# Side-chain swaps in a minibinder for a YlxR domain

The starting design is a helical, 75-residue minibinder that lays its first helix along a YlxR domain-containing protein from Desulfurobacteriaceae, with its third helix in support.

Target sequence: MRTCVGCKVKDETDKFIRYVEFEGKPLPDIARKLPGRGFNICPNFNCIKNFVKKRFKNKVSPEEVYEYTVKALKDYFLHLLSLSHKTGVTVIGQDNIKRLGEREGTLILALDLSEKTKKRLMKSSYLIVDNVFTSLEIGNALRKDRTIGAVFVERAGIGRKLREIGEKLQKLINSRR

Starting binder: MDSLIELALEAASLLARMEDYKDKKYRKKLRKRAKKLAQKLKKAAKEAKDKKEKEKWLSFYKQIDKAIEEEAKKQ

In silico complex, binder last:
């Protein structure tokens, strides 16, 4: 159990983004590997804002911390997507995804995919990562010579970690609308 | 200073990737990259004009280097 520095909510450790102090600024520690005292923050801009005001006033803006955090989450998510594909837990493309039966996993929808197509692929059992990556970025992560509009990652193997990171990423981005 | 934060973030990313990959050969490659990055961080920290900040940066580098070695010992 950990407590958010920004809002004081208590939750499981994996619900928070960890930060450590470096050079008077908070450094996002997405994988919880950096040494030093950790600060746990909900994946929410208001919580980042409160954290910065409490500990880093006049050292860094909340917007700067948000941007570093989003970049770190996006980079790590794409790494996990690439590894998910290498380890065989991805389903690529809308036709293949539509043919899936009952599955738990993460559905990744390119920001340049039509809203009609997105709605047809969504299921309540999926974690949705939407409007975060272009189809080119997704295709590059999958090592394809083309754009990829939709990919599903099963909740298995490295795909479980991808789901954790994806949830934080989507929540954080949505918190700024 | 932005470049120093970016170096620290890259080191953290490499540590995370070492945990994610089970292939010893690939993990060894990532460790070498992380060590090179940590040395760049150390060099940048040594060039700092503020002696108190320099000491903090060098302490952080040592902690990063230790974390790299700990991760490398895992199978």

On helix 1, binder A8 and L9 rest against target L27, while binder D20 reaches target Y76, H79 and K161. On helix 3, binder W57 and F60 cover target F22.

All structures and binding effects here are computed, not measured. Each mutant is built on the working design, the best so far, and compared with it. Residues belong to the binder unless marked as the target's.

## L4→E, L9→M and Y21→E

Do these swaps sacrifice binding strength? No, predicted strength improves, and all three are kept. In the loop after helix 1, E21 trades tyrosine's packing against target H79 and L83 for a salt bridge to target K86. M9 still meets target L27 and P28, while E4 mostly withdraws from target F22 and E23. The new charge pair may help, but no swap is isolated.

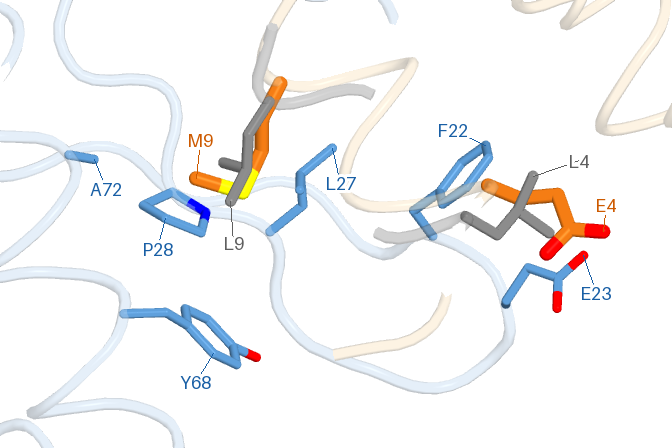
L9→M and L4→E near target F22, E23, L27 and P28, with old side chains gray, new ones orange and target residues blue. Throughout, dashed lines are the polar contacts of just the one model drawn; some don't hold up in repeat predictions, and the text doesn't count them.

## I5→W and D23→E

Is this mutant likely to gain or lose affinity? It is predicted to gain, and becomes the working design. Isoleucine touches target K25 and L27; the broad tryptophan ring also reaches target F22, P26, P28 and Y68. Loop position 23 makes no lasting contact either way. Wider packing is a plausible but unproven explanation.

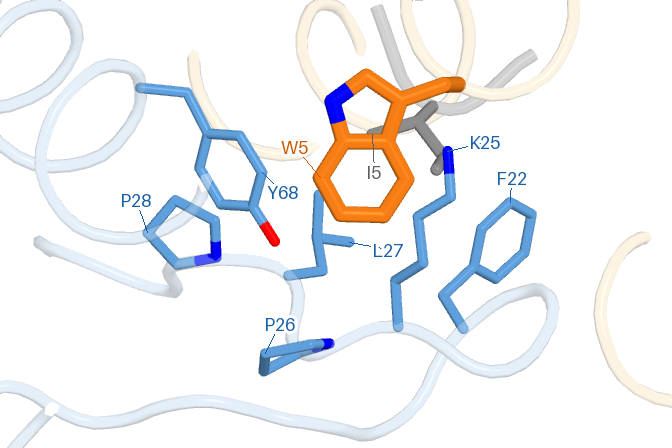
I5→W beside target F22, K25, L27 and Y68.

## A8→V and L15→Q

True or false: this pair would boost affinity? False; predicted affinity drops sharply, and the pair is discarded. Beforehand, A8 sits against target F22 and L27, and L15 against target K33. The mutant cannot be placed reliably on the target, so crowding by the branched valine is only a guess.

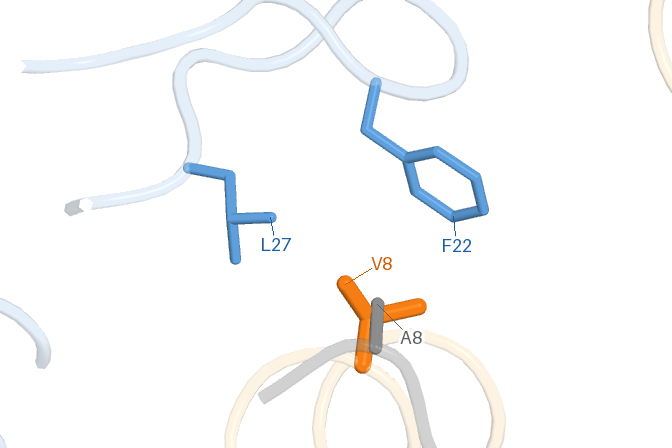
A8→V beside target F22 and L27.

## D20→M and S59→M

Suppose both methionines are present: is this a poorer binder? Yes, it is modelled as poorer, and neither stays. M20 touches target L83 but gives up aspartate's hydrogen bond to target Y76 and salt bridge to target K161. On helix 3, M59 settles against target P35, which serine only grazes. The added packing apparently cannot repay the polar losses.

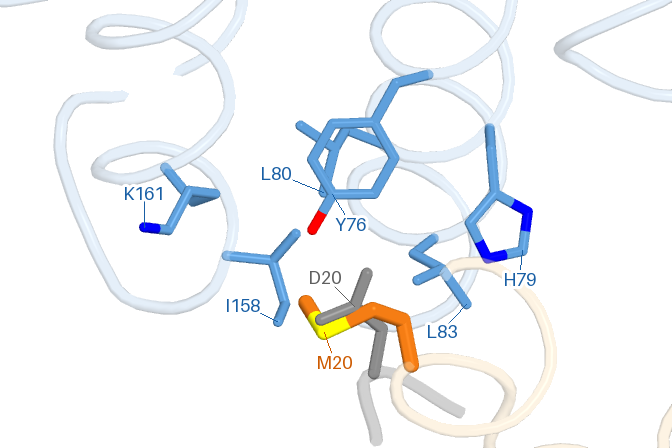
D20→M among target Y76, H79, L83 and K161.

## A16→G

Does binding rise after this swap? Yes, computed binding rises, and G16 is carried forward. Alanine presses on target Y76, whereas glycine only brushes target A31, K33 and Y76. Nearby, D20 gains a hydrogen bond to target H79, and E21 recovers a lapsed salt bridge to target K86. Glycine usually destabilizes a helix, but removing the methyl may let helix 1 seat better.

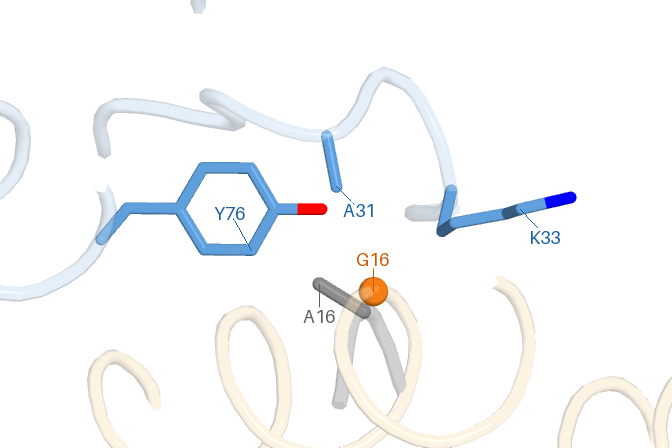
A16→G facing target A31, K33 and Y76.

## S13→N and R17→K

Does this pair cost binding strength? No, predicted strength grows, and both swaps stay. Serine has no stable partner, but N13's longer amide hydrogen-bonds to target D75 and the backbone of target A72, and touches target Y76. K17 keeps arginine's contact with target H79, adds target Y76 and forms a salt bridge with target D75. Both seem suited to this partly polar target helix.

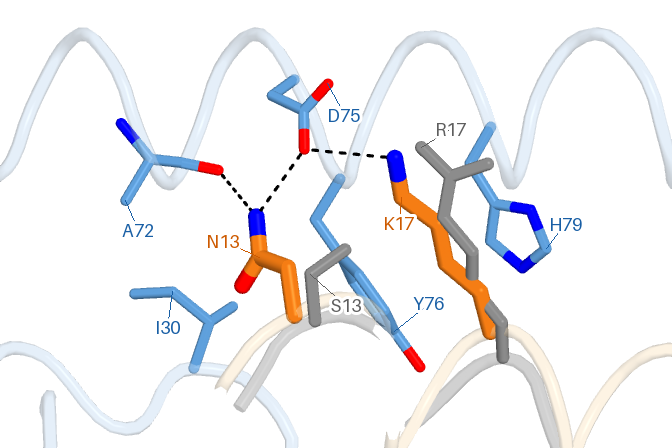
S13→N and R17→K along target A72, D75, Y76 and H79.

## M9→F and K17→E

Should we expect a gain or a loss of affinity? A loss is predicted, so the working design stands. E17 puts a negative charge where lysine pairs with target D75, and N13's hydrogen bonds vanish too. F9 keeps target L27 but exchanges target Y68 and K71 for target A72. Either swap could be responsible.

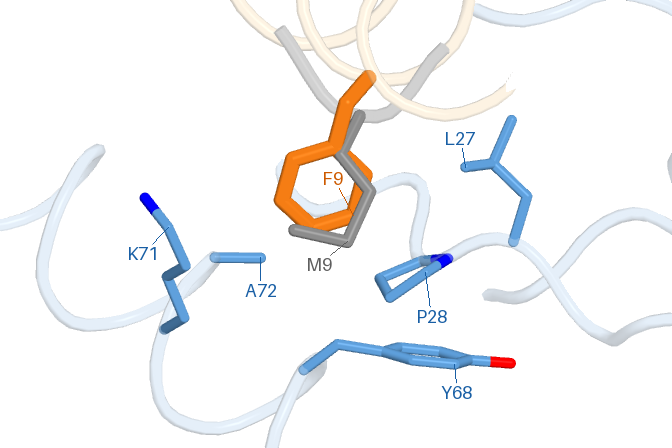
M9→F near target L27, Y68, K71 and A72.

## K17→L and E21→M

True or false: these swaps would raise affinity? False; computed affinity goes down, and both are dropped. L17 extends its packing to target L80 and L83, and M21 meets target L83, T87 and I158. However, the salt bridges to target D75 and K86 disappear, suggesting that hydrophobic contact is a poor substitute here.

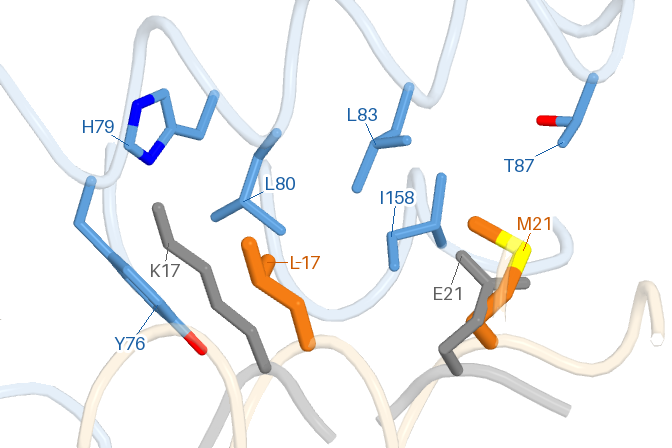
K17→L and E21→M near target L80, L83, T87 and I158, with the old binder laid onto the new pose.

## G16→A, D20→V and Y26→D

With these three in place, would the binder be poorer? Yes, by prediction, and none is kept. A16 rests on target A31 and Y76. V20 replaces polar bonds with packing against target Y76, L80, L83 and I158. On helix 2, D26 forms a salt bridge with target K86 in place of tyrosine's packing on target K86 and R143. This mutant cannot separate their effects.

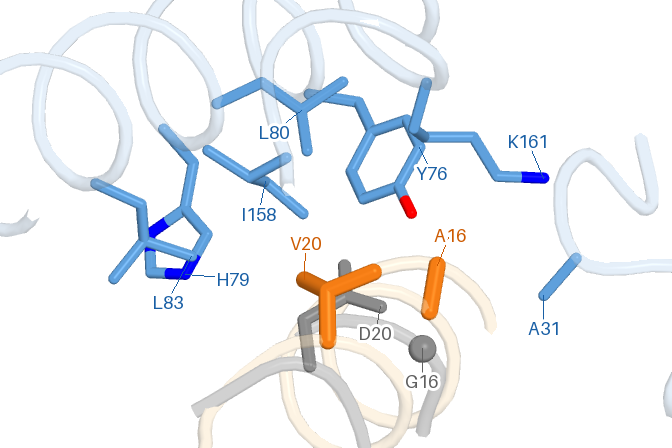
G16→A and D20→V near target A31, Y76, L80 and I158.

## D20→V

Does binding rise with the valine alone? No, predicted binding falls, and D20 stays. Valine nestles against target L80, L83 and I158, but cannot hydrogen-bond to target Y76 and H79 or pair with target K161. Despite its greasy neighbors, this site appears to want a carboxylate.

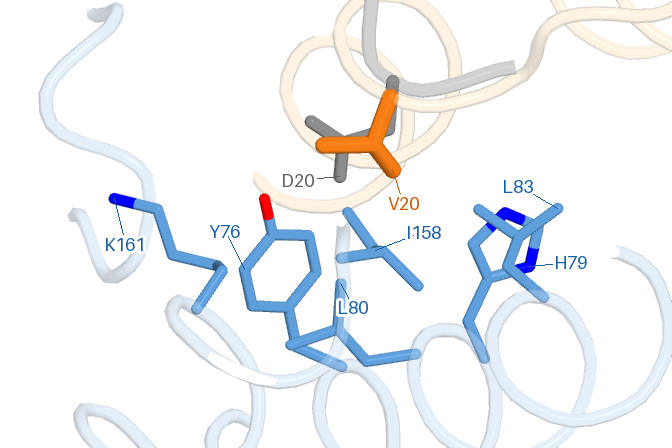
D20→V among target Y76, H79, L80, L83 and K161.

## W5→I

Does returning to isoleucine sacrifice strength? No, modelled strength is roughly preserved, though the working design keeps W5. Isoleucine holds target L27 and Y68 while releasing target F22, K25 and P26. The ring's extra reach seems dispensable in this setting, which cautions against crediting it with the earlier gain.

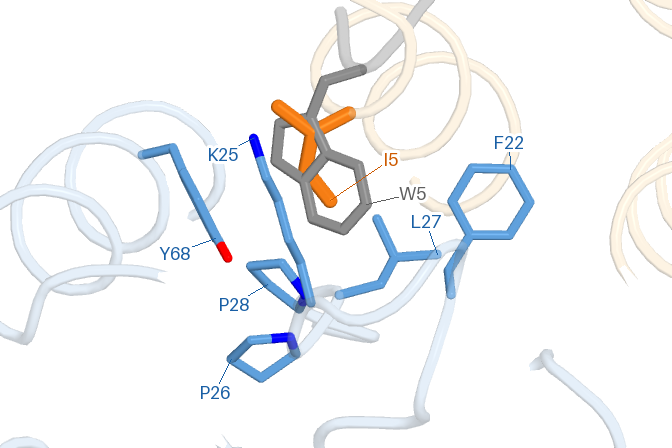
W5→I beside target F22, K25, P26, L27 and Y68.

## E21→L and W57→H

Is affinity likely to be gained or lost here? It is predicted to be lost, and the pair is set aside. L21 touches target L83 instead of pairing with target K86. On helix 3, H57 hydrogen-bonds to target E23 but abandons tryptophan's contact with target F22. The missing charge pair, the missing aromatic packing or both may matter.

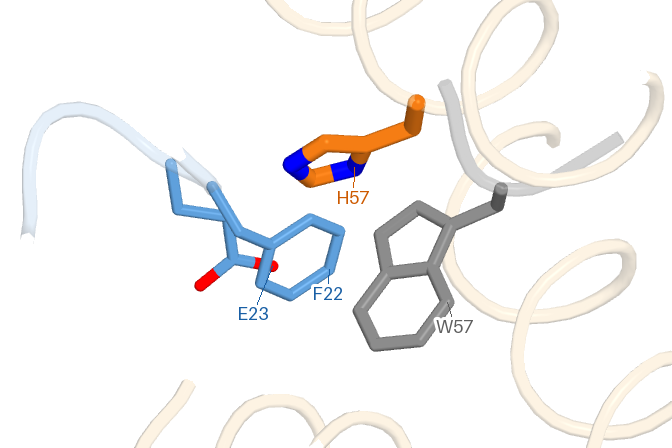
W57→H beside target F22 and E23.

## G16→E and E53→N

True or false: this mutant would bind more tightly? False; predicted affinity falls steeply, and neither swap survives. E16 pushes against target A31 and Y76 and brings its negative charge near target D29. N53 turns a repulsion from target E23 into a hydrogen bond. That looks favorable, so bulk and charge at position 16 are the likelier cause, though not tested alone.

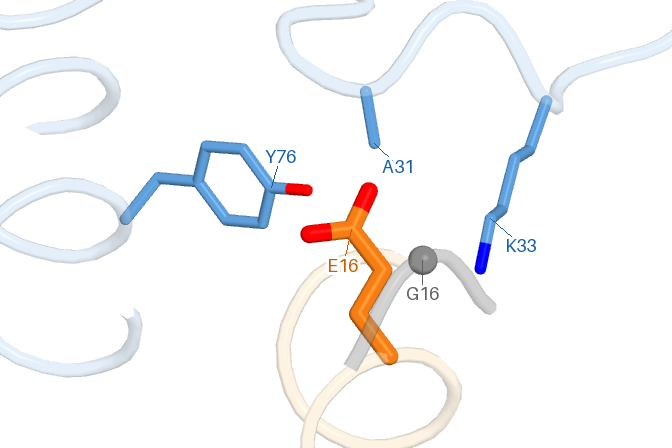
G16→E facing target A31, K33 and Y76.

## A8→F and N13→Y

Suppose both rings are added: is the binder poorer? Yes, it is computed to be far poorer, and both are rejected. F8 meets the same target F22 and L27 as alanine, with much more bulk. Y13 bonds to the backbone of target D75 instead of making asparagine's hydrogen bonds, and K17 loses its salt bridge. Either ring may disturb how helix 1 sits.

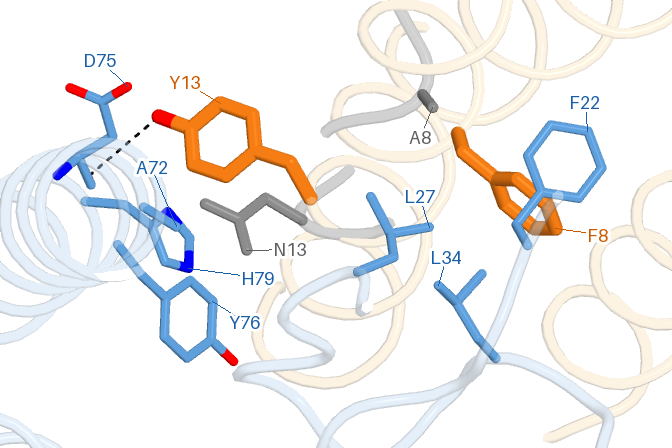
A8→F and N13→Y near target F22, L27, D75 and Y76.

## D20→Q

Does binding rise with glutamine? No, it is expected to fall, so aspartate remains. Q20 lies against target L80 and I158 without the bonds to target Y76, H79 and K161. Polarity alone seems insufficient; aspartate's charge, short reach or both probably count.

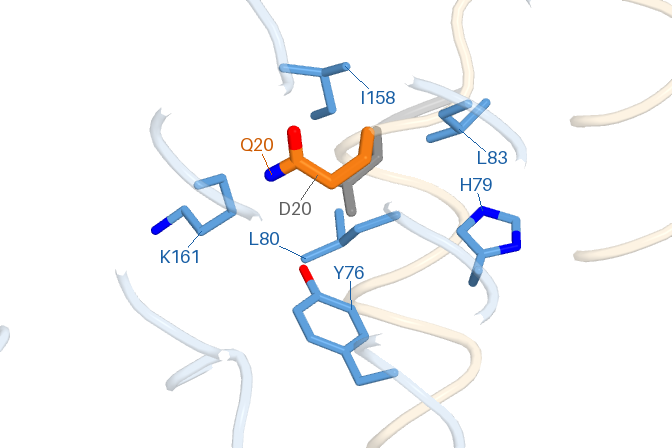
D20→Q among target Y76, H79, L80, I158 and K161.

## K17→Y and E19→F

Do these swaps give up strength? No, predicted strength is about level, and the working design is unchanged. The salt bridges to target D75 and K33 go, but Y17 hydrogen-bonds to the backbone of target D75 and still touches target Y76 and H79, while F19 lies along target K33. These replacements may offset the losses.

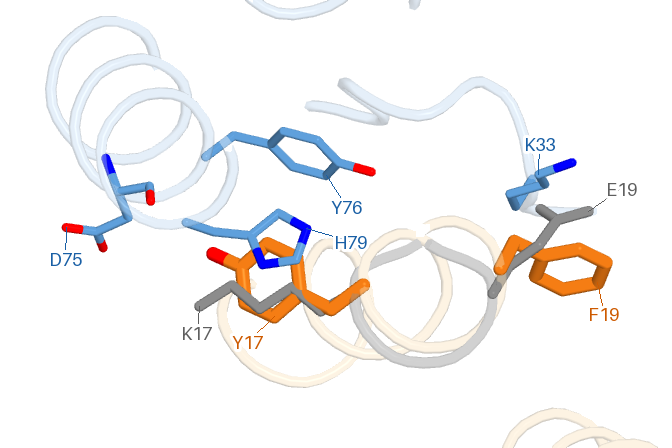
K17→Y and E19→F near target K33, D75, Y76 and H79.

## E53→D and Q63→E

Is this helix 3 mutant likely to gain or lose affinity? A gain is predicted, and both swaps are adopted. The shorter D53 stops pressing on target E23, though their like charges remain close. E63 rests on target P35 just as glutamine does. The contacts do not clearly explain the improvement.

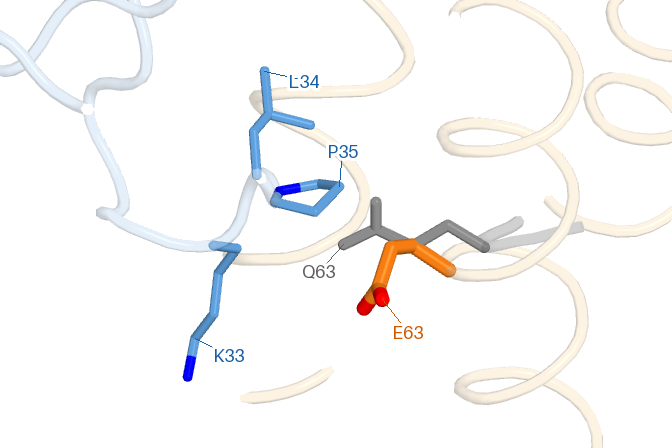
Q63→E beside target K33, L34 and P35.

## M1→F, E6→K and M9→F

True or false: this trio would boost affinity? False; modelled affinity plunges, and all three are discarded. At the chain's start, F1 finds target K25, E64 and Y68, where methionine has no regular partner, and F9 adds target P28. However, K6 forfeits the salt bridge to target K71, and N13 loses hold of target A72 and Y76. Charge reversal or a helix shifted by bulky rings could be at fault.

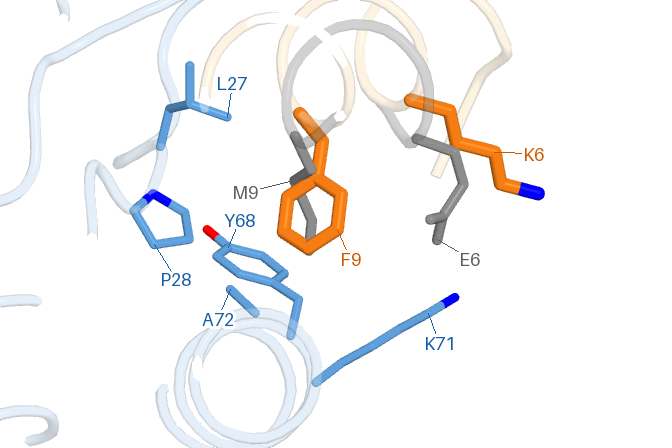
M9→F and E6→K near target L27, P28, Y68 and K71.

## The resulting design

The overall best is the working design reached with E53→D and Q63→E. It also carries L4→E, I5→W, L9→M, S13→N, A16→G, R17→K, Y21→E and D23→E. It is predicted to bind far better than the start, with a confidently modelled interface.

Final binder: MDSEWELAMEAANLLGKMEDEKEKKYRKKLRKRAKKLAQKLKKAAKEAKDKKDKEKWLSFYKEIDKAIEEEAKKQ

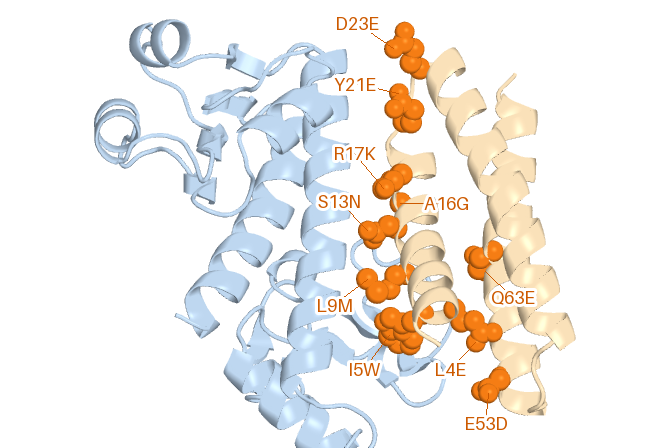
The whole final complex, with the target pale blue, the binder pale orange and side chains that differ from the start as orange spheres.

## What this target wants

The predictions favor a close-fitting helix 1 with well-placed polar groups. The clearest evidence, from single swaps, supports glycine at 16 and aspartate at 20, the latter bonding to target Y76, H79 and K161. Combined swaps suggest asparagine at 13 for target A72 and D75, and glutamates at 6 and 21 for target K71 and K86. Position 17 seems to need a side chain that can bond to target D75, as lysine and tyrosine do.

Around target F22, L27 and Y68, the favored design offers hydrophobic cover: tryptophan or isoleucine at 5, a small alanine at 8, flexible methionine at 9, and aromatic W57 and F60.

The predictions argue against replacing D20 and, less directly, against enlarging positions 8, 13 or 16, putting phenylalanine at 9, reversing the charge at 6 or 17, or making 21 hydrophobic. On this surface, extra packing is seldom predicted to repay a lost polar bond.